Side-chain choices in a minibinder against a helix-turn-helix regulator

The target is a helix-turn-helix transcriptional regulator from Enterobacterales, possibly a single domain of it, with this sequence: MTLLTLKITYKTGFELKLWRRGMNWDQERAAEELGVSVRTYKRYEKAQNIAKLIELATFALSTKMTKE

The starting binder has 93 residues: SEEIIRELERILRNAKELAIAIRETIRTSKDREFLKVLENYVQNLINFMKAVIDFIKEEKPKSEEERRRYEKLIKDFEDMIKIYRKLLSRLAQ

Backbone model:
Amino acid sequence: MTLLTLKITYKTGFELKLWRRGMNWDQERAAEELGVSVRTYKRYEKAQNIAKLIELATFALSTKMTKE
Amino acid sequence: SEEIIRELERILRNAKELAIAIRETIRTSKDREFLKVLENYVQNLINFMKAVIDFIKEEKPKSEEERRRYEKLIKDFEDMIKIYRKLLSRLAQ
């Protein structure tokens, strides 16, 4: 269980950006889903590393059903 | 750049290891709620890897060597997506 957490989270701003694009979201939508301002979200995507709380939030969002 | 390529190679290695763990989880788990969570996650990993491929295609290689490394990474991520699609199919049953 914990092994999945260690290997499946997005840890860098680079990974966060690609995760968002994979979700087919613009930055405004991603900020809304994470409960932060667009300015704050843009800063996250430029950071070398993102906060653990954001890492876990993106994992949680990734476990929700997506319609195709 | 070399930094971007190193990050992509790390992502690819993590995807390979994760696929093994997911395959084993599918084989051994009877927890249908957890497997549904895993299904959604696998779909989003596929979407993420598609975004990785798109990113690489948008990069402008600075040399022939870099172009070949980018082409190899695209192929490797495409192969990884094929693996994850098979996992997704098993989870969707």
């Amino acid at each position: 269980m914990t092994l999945l957490t260690l290997k499946i989270t997005y840890k860098t701003g680079f990974e966060l950006k690609l995760w968002r694009r994979g979700m087919n979201w613009d930055q405004e939508r991603a900020a809304e889903e994470l409960g932060v301002s667009v300015r704050t979200y843009k800063r996250y995507e430029k950071a070398q590393n993102i906060a653990k709380l954001i890492e876990l939030a993106t994992f949680a969002l990734s476990t929700k059903m997506t319609k195709e | 750049s070399e930094e971007i390529i190193r990050e992509l190679e790390r992502i690819l290695r993590n995807a390979k290891e994760l696929a093994i763990a997911i395959r084993e989880t599918i084989r051994t788990s009877k927890d249908r709620e957890f497997l549904k969570v895993l299904e959604n996650y696998v779909q989003n990993l596929i979407n993420f890897m598609k975004a990785v491929i798109d990113f690489i295609k948008e990069e402008k290689p600075k040399s022939e060597e870099e172009r070949r490394r980018y082409e190899k990474l695209i192929k490797d991520f495409e192969d990884m997506i094929k693996i994850y699609r098979k996992l997704l199919s098993r989870l969707a049953q």

The site combines helical surfaces, around target F14 to M23 and F59 to K64, with the target's N-terminal stretch and nearby loops. Binder helices 1 and 2 face it. Every structure and every effect on binding described here comes from computation rather than experiment.

Each round edits the parent, meaning the best design so far. Target residues are labelled as such, and all others belong to the binder.

Q: In round 1, is I11W likely to hurt the interaction? I11, in helix 1, rests against target E15.

A: Yes, it likely hurts it badly, and no reliable bound arrangement emerges. Tryptophan may be too bulky for this space.

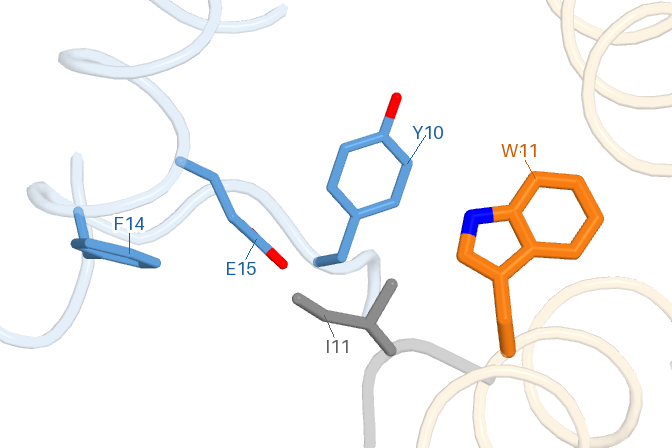
I11W beside target Y10, F14 and E15, with the old side chain gray, the new one orange and target residues blue. Only one of the repeated predictions is pictured each time, with dashes for its possible hydrogen bonds; the text goes by what most predictions agree on, which may be fewer bonds.

Q: With V37T/Q43T/N44L, is the binder expected to become less sticky in round 2? On helix 2, V37 touches target T63 and Q43 has no steady partner. N44 meets target M23 and S62, hydrogen-bonding to the latter's backbone.

A: Yes, it is predicted to be far less sticky. Its placement is uncertain, but leucine's side chain cannot supply that hydrogen bond, which may contribute.

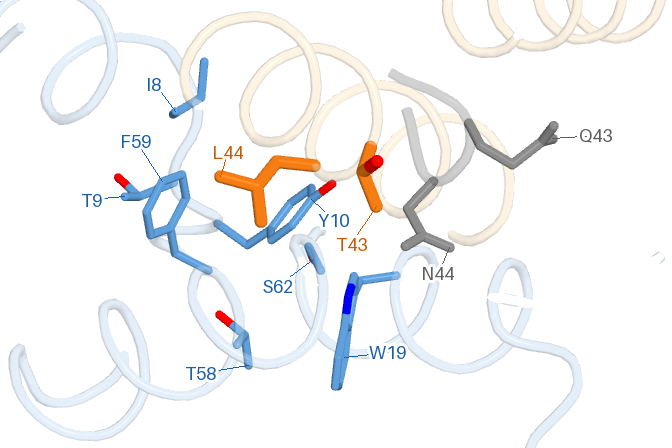
N44L and Q43T, overlaid on the earlier pose, near target W19, F59 and S62.

Q: Is round 3's A51I/F55L/E58N predicted to bind more strongly than the parent? Farther along helix 2, A51 touches target R21, E58 forms a salt bridge with that arginine, and F55 covers target F14 and L18.

A: No, predicted binding weakens sharply, with no dependable model of the complex. Crowding, a lost charge pair and a missing aromatic ring are all possible causes.

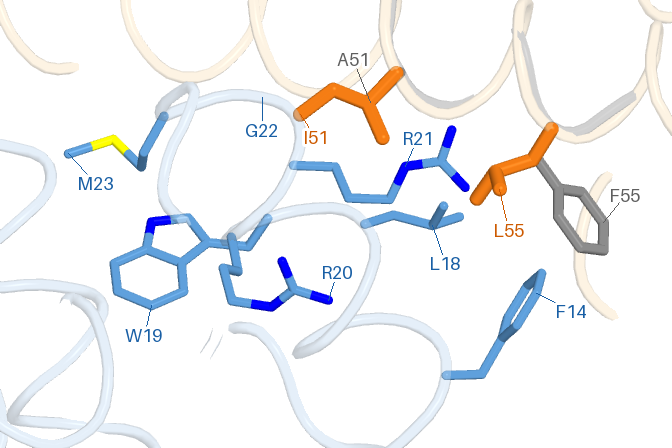
F55L and A51I, overlaid on the earlier pose, near target F14, L18 and R21.

Q: Would R10H/N14D/N40E tighten or loosen the modelled grip in round 4? R10 pairs with target E15, and N14 grazes target K7. N40 lies along target T63, K64 and M65, hydrogen-bonding to the threonine's backbone.

A: It is expected to loosen it greatly. The new contacts are unresolved, though histidine probably gives up the salt bridge, and glutamate lacks asparagine's hydrogen-bond donor.

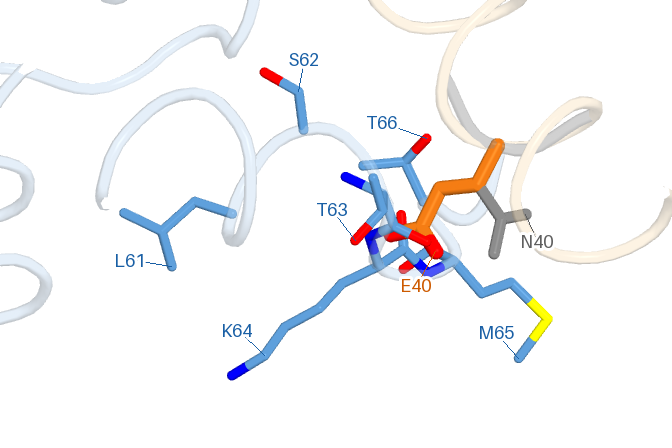
N40E, overlaid on the earlier pose, near target T63, K64 and M65.

Q: Does E17K/F55A/E58A favour computed binding or disfavour it in round 5? E17 and E58 form salt bridges with target K7 and R21 respectively, while F55 lies on target F14 and L18.

A: It strongly disfavours predicted binding, leaving no trustworthy placement. Lysine may repel target K7, while the alanines remove hydrophobic surface and a complementary charge.

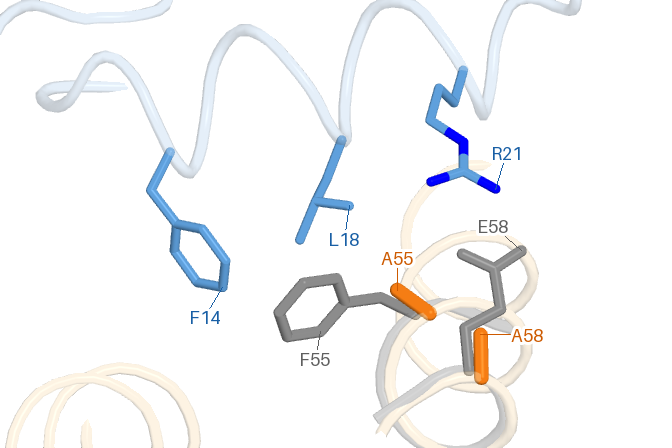
F55A and E58A, overlaid on the earlier pose, near target F14, L18 and R21.

Q: Is round 6's F48Q predicted to strengthen or weaken binding? F48, midway along helix 2, nestles among target Y10, L18 and W19.

A: It is predicted to weaken it severely, and the complex becomes uncertain. This lone edit suggests that the largely aromatic pocket needs a hydrophobic occupant, a role polar glutamine fills poorly.

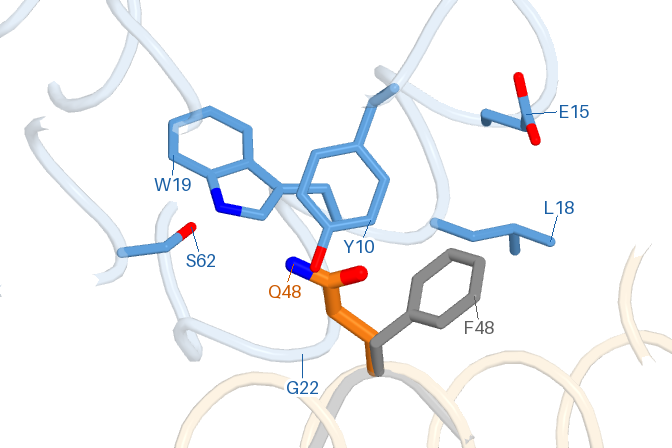
F48Q, overlaid on the earlier pose, near target Y10, L18 and W19.

Q: In round 7, is L18P/L45M/N47S likely to hurt the interaction? Binder L18 contacts target L4 and I8, L45 skims target Y10, and N47 sits against target G22.

A: Yes, it likely does great harm. No clear binding mode remains. Proline is a natural suspect because it disrupts helical backbone hydrogen bonds, but its effect is not isolated.

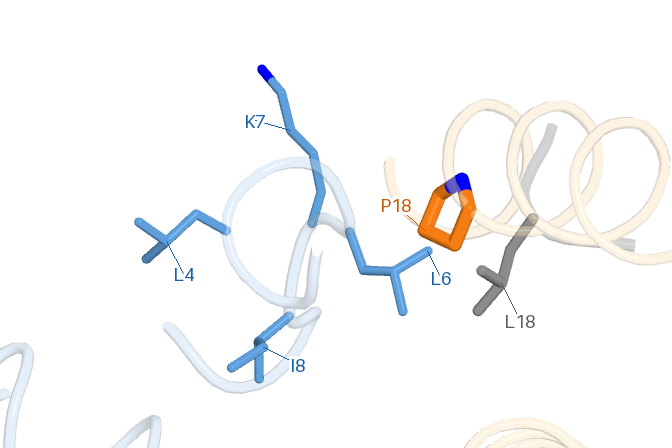
L18P beside target L4, L6, K7 and I8.

Q: With V37K, is the binder expected to become less sticky in round 8? V37 leans on target T63, near the end of a target helix.

A: No, it is predicted to become far stickier, and this variant is the new parent. K37 still touches target T63, F48 gains target E15, and N40 loses target K64 and M65. A long side chain with a charged tip may suit this edge, but the contacts do not explain so large a gain.

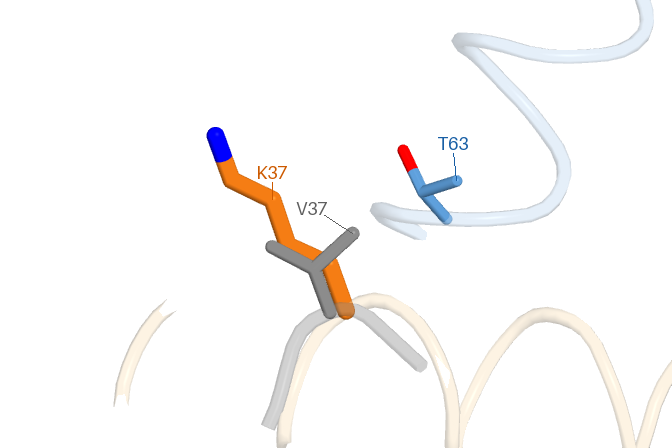
V37K beside target T63.

Q: Is round 9's R10T/F34L/N47W predicted to bind more strongly than the parent? R10 now brushes target T12, F34 grazes target M1, and N47 contacts target G22 and K67.

A: No, computed binding falls steeply, without a credible bound structure. Tryptophan may not fit where helix 2 passes target G22, although the other edits could share the blame.

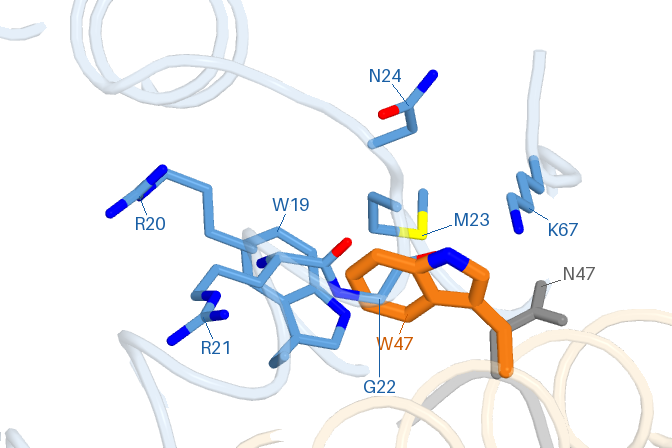
N47W, overlaid on the earlier pose, near target G22, M23 and K67.

Q: Would E7Q/K37S/L45Q tighten or loosen the modelled grip in round 10? E7, in helix 1, rests on target F14, K37 meets target T63, and L45 only just reaches target Y10.

A: It is expected to tighten it, and all three edits carry forward. Q7 keeps target F14 and hydrogen-bonds to target T12, while Q45 hydrogen-bonds to target Y10. S37 hardly reaches target T63, but N40 regains target K64 and M65. The two amides plausibly suit the hydroxyl-bearing loop residues well enough to offset any cost of losing lysine.

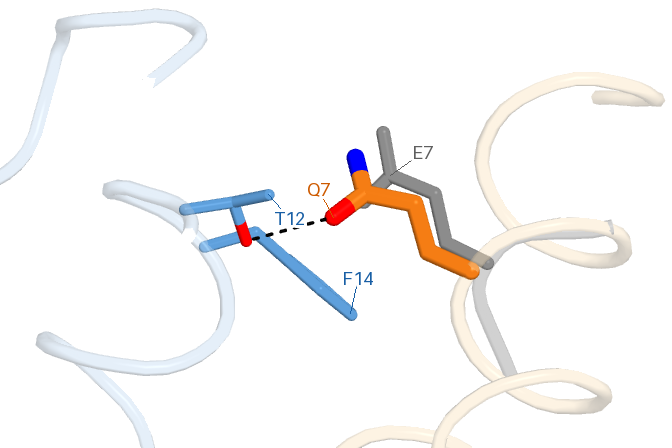
E7Q beside target T12 and F14.

Q: Does L18A/S37K/Y41L favour computed binding or disfavour it in round 11? Binder L18 touches target I8, and S37 skims target T63. Y41 lies among target L3, F59, S62 and T63, with a backbone-to-backbone hydrogen bond to the serine.

A: It favours predicted binding, giving a new parent. L41 keeps the same packing partners without that bond, K37 reaches target L3 and T63, and A18 merely brushes target L6 and I8. I22 now settles on those two residues, and F34 on target L3, though a few other contacts lapse. Smaller side chains may let the target's N-terminal stretch fit better, or the restored lysine may supply much of the gain.

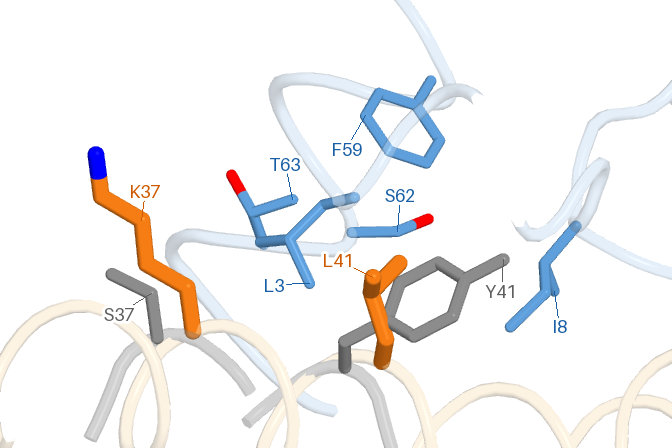
Y41L and S37K beside target L3, F59, S62 and T63.

Q: Is round 12's E24Y predicted to strengthen or weaken binding? E24, in helix 1, has no lasting contact with the target.

A: Neither; predicted binding stays about the same, so the parent stands. Y24 finds no steady partner either, presumably because it lies outside the interface.

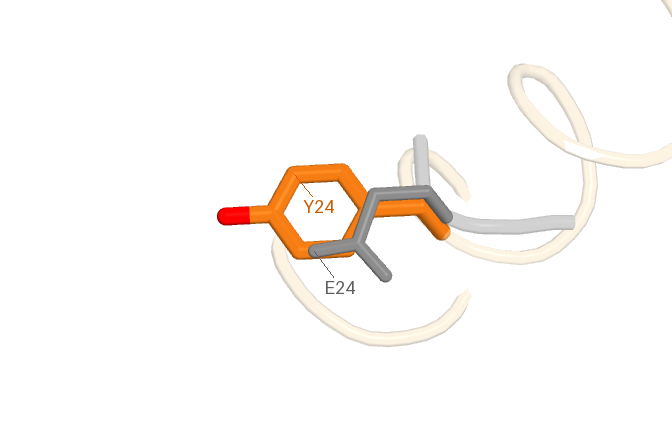
E24Y, with no target residue near enough to draw.

Q: In round 13, is K37S/F48M/F55A likely to hurt the interaction? K37 touches target L3 and T63, F48 sits among target Y10, E15, L18 and W19, and F55 covers target F14 and L18.

A: Yes, it likely hurts it severely, and the binder cannot be placed reliably. Flexible methionine and small alanine probably cannot replace two broad rings, and losing lysine may add to the cost.

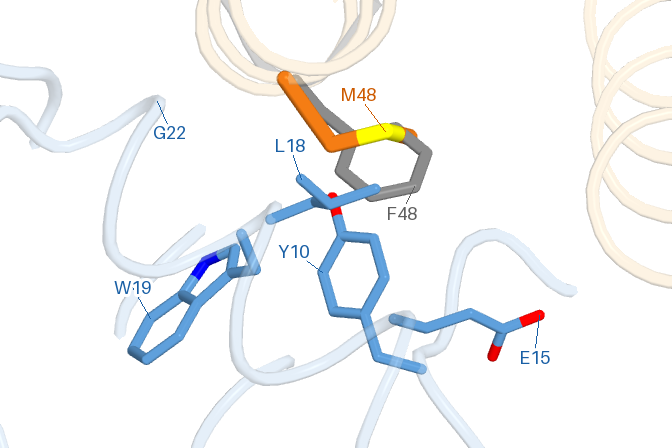
F48M, overlaid on the earlier pose, near target Y10, L18 and W19.

Q: With A18L/N40S/F55Y, is the binder expected to become less sticky in round 14? A18 grazes target L6 and I8, and F55 contacts target F14 and L18. N40 meets target T63 and T66, hydrogen-bonding to the former's backbone.

A: Yes, it is modelled as less sticky. Binder L18 presses on target L6 and I8 while I22 loses both. S40 touches target T63 without the hydrogen bond, and Y55 keeps the ring's partners. Serine may be too short, and leucine may simply displace I22.

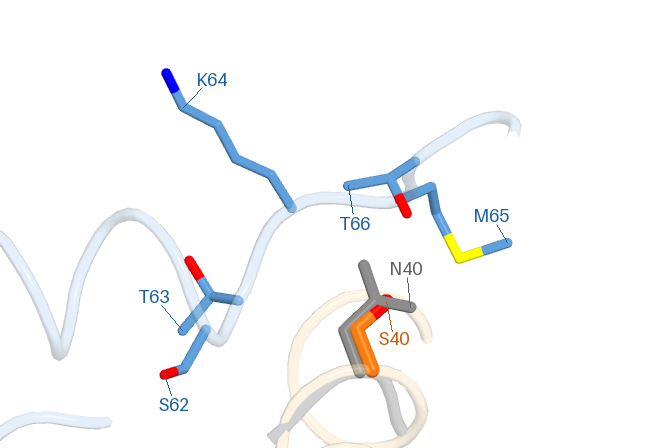
N40S beside target T63, M65 and T66.

Q: Is round 15's A21F/T25Y/E58Y predicted to bind more strongly than the parent? In helix 1, A21 and T25 lightly touch target L6, while helix 2's E58 pairs with target R21.

A: No; predicted binding roughly matches the parent, which is kept. Both new helix 1 rings lie against target L6, and Y25 hydrogen-bonds to target T5, but Y58 has no steady partner. These gains may cancel against the loss of the salt bridge and some packing elsewhere.

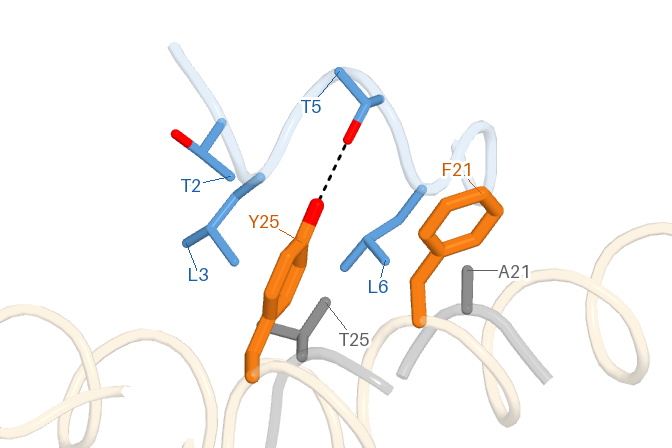
T25Y and A21F beside target T5 and L6.

Q: Would A18L/L41N/Q45V tighten or loosen the modelled grip in round 16? A18 skims target L6 and I8, and L41 contacts target L3, F59, S62 and T63. Q45 touches target I8 and hydrogen-bonds to target Y10.

A: It is expected to loosen it greatly. N41 trades its packing for a hydrogen bond to the backbone of target L6, and V45 keeps only target I8. Binder L18 meets target L6, K7 and I8, while I22 again loses its partners. Extra contacts around target L6 apparently cannot repay a vacated hydrophobic patch and the lost bond to target Y10.

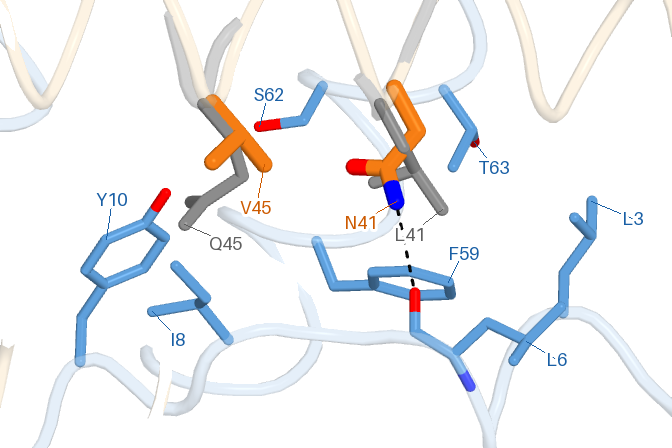
L41N and Q45V beside target L6, I8, Y10 and F59.

Q: Does Q45G/N47S/F55V favour predicted binding or disfavour it in round 17? Q45 engages target I8 and Y10, N47 meets target G22 and K67, and F55 covers target F14 and L18.

A: It heavily disfavours computed binding, with no convincing complex. All three side chains shrink, probably sacrificing contact, and glycine may also destabilise helix 2.

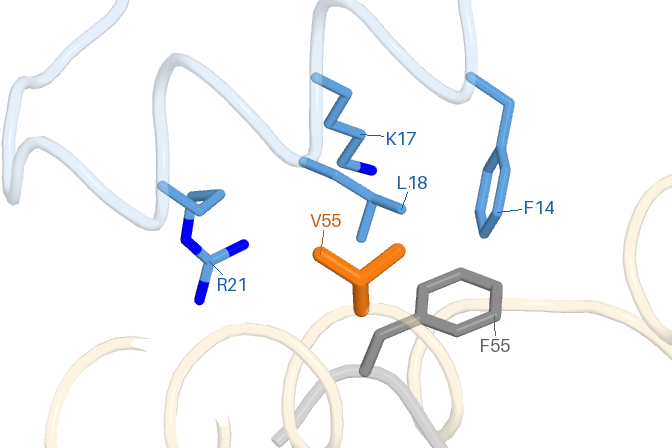
F55V, overlaid on the earlier pose, near target F14 and L18.

Q: Is round 18's L8F/L38F/A51M predicted to strengthen or weaken binding? L8, L38 and A51 rest against target F14, L3 and R21 respectively.

A: It is predicted to weaken it greatly. The new contacts are unknown, but each edit adds bulk where the surfaces already meet, so crowding is plausible.

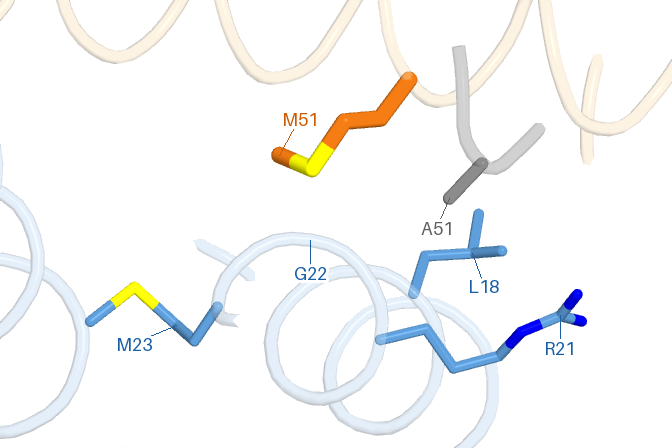
A51M beside target L18, R21 and G22.

Q: In round 19, is A18V/N40E/F48L likely to hurt the interaction? A18 brushes target L6 and I8, N40 hydrogen-bonds to the backbone of target T63, and F48 lies among target Y10, E15, L18 and W19.

A: Yes, it likely hurts it badly, leaving the bound geometry in doubt. Leucine may underfill the pocket, and glutamate may fail to replace the amide's hydrogen bond.

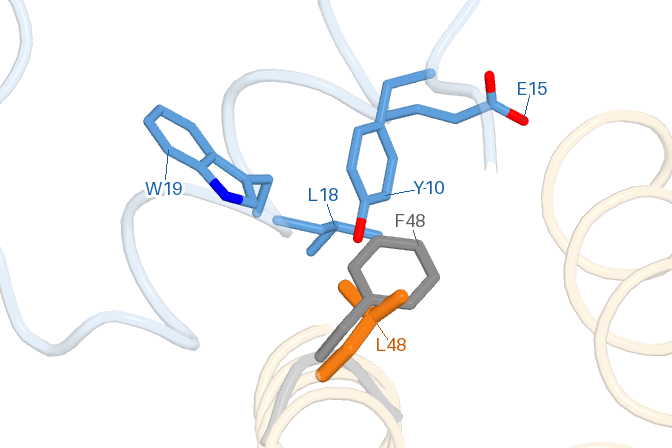
F48L beside target Y10, E15, L18 and W19.

The best design overall comes from round 11. It carries E7Q/L18A/V37K/Y41L/L45Q, has a confidently modelled interface, and is predicted to bind far better than the start.

Its sequence is: SEEIIRQLERILRNAKEAAIAIRETIRTSKDREFLKKLENLVQNQINFMKAVIDFIKEEKPKSEEERRRYEKLIKDFEDMIKIYRKLLSRLAQ

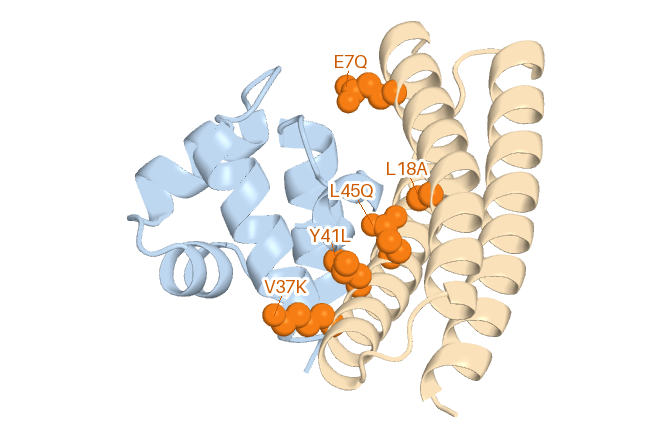
The final complex, with the target pale blue, the binder pale orange and side chains that differ from the start as orange spheres.

The predictions favour a hydrophobic stripe along helix 2: phenylalanine at 48 among target Y10, L18 and W19, phenylalanine at 55 over target F14 and L18, and leucine at 41 against target L3 and F59. Helix 1 adds aliphatic support, with L8 and I11 on target F14, and I22, next to a small residue at 18, on target L6 and I8.

Around that stripe, they favour lysine at 37, asparagines at 40 and 44 for the target backbone, glutamines at 7 and 45 for target T12 and Y10, and complementary charges at R10 and E58 for target E15 and R21. Single edits support the choices at 11, 37 and 48, while the rest are inferred from contacts and combined edits. The predictions argue against extra bulk at 11 and probably at 47 and 51, polar amides at 48 and probably at 41, shrinking either central phenylalanine, and proline or glycine within the helices.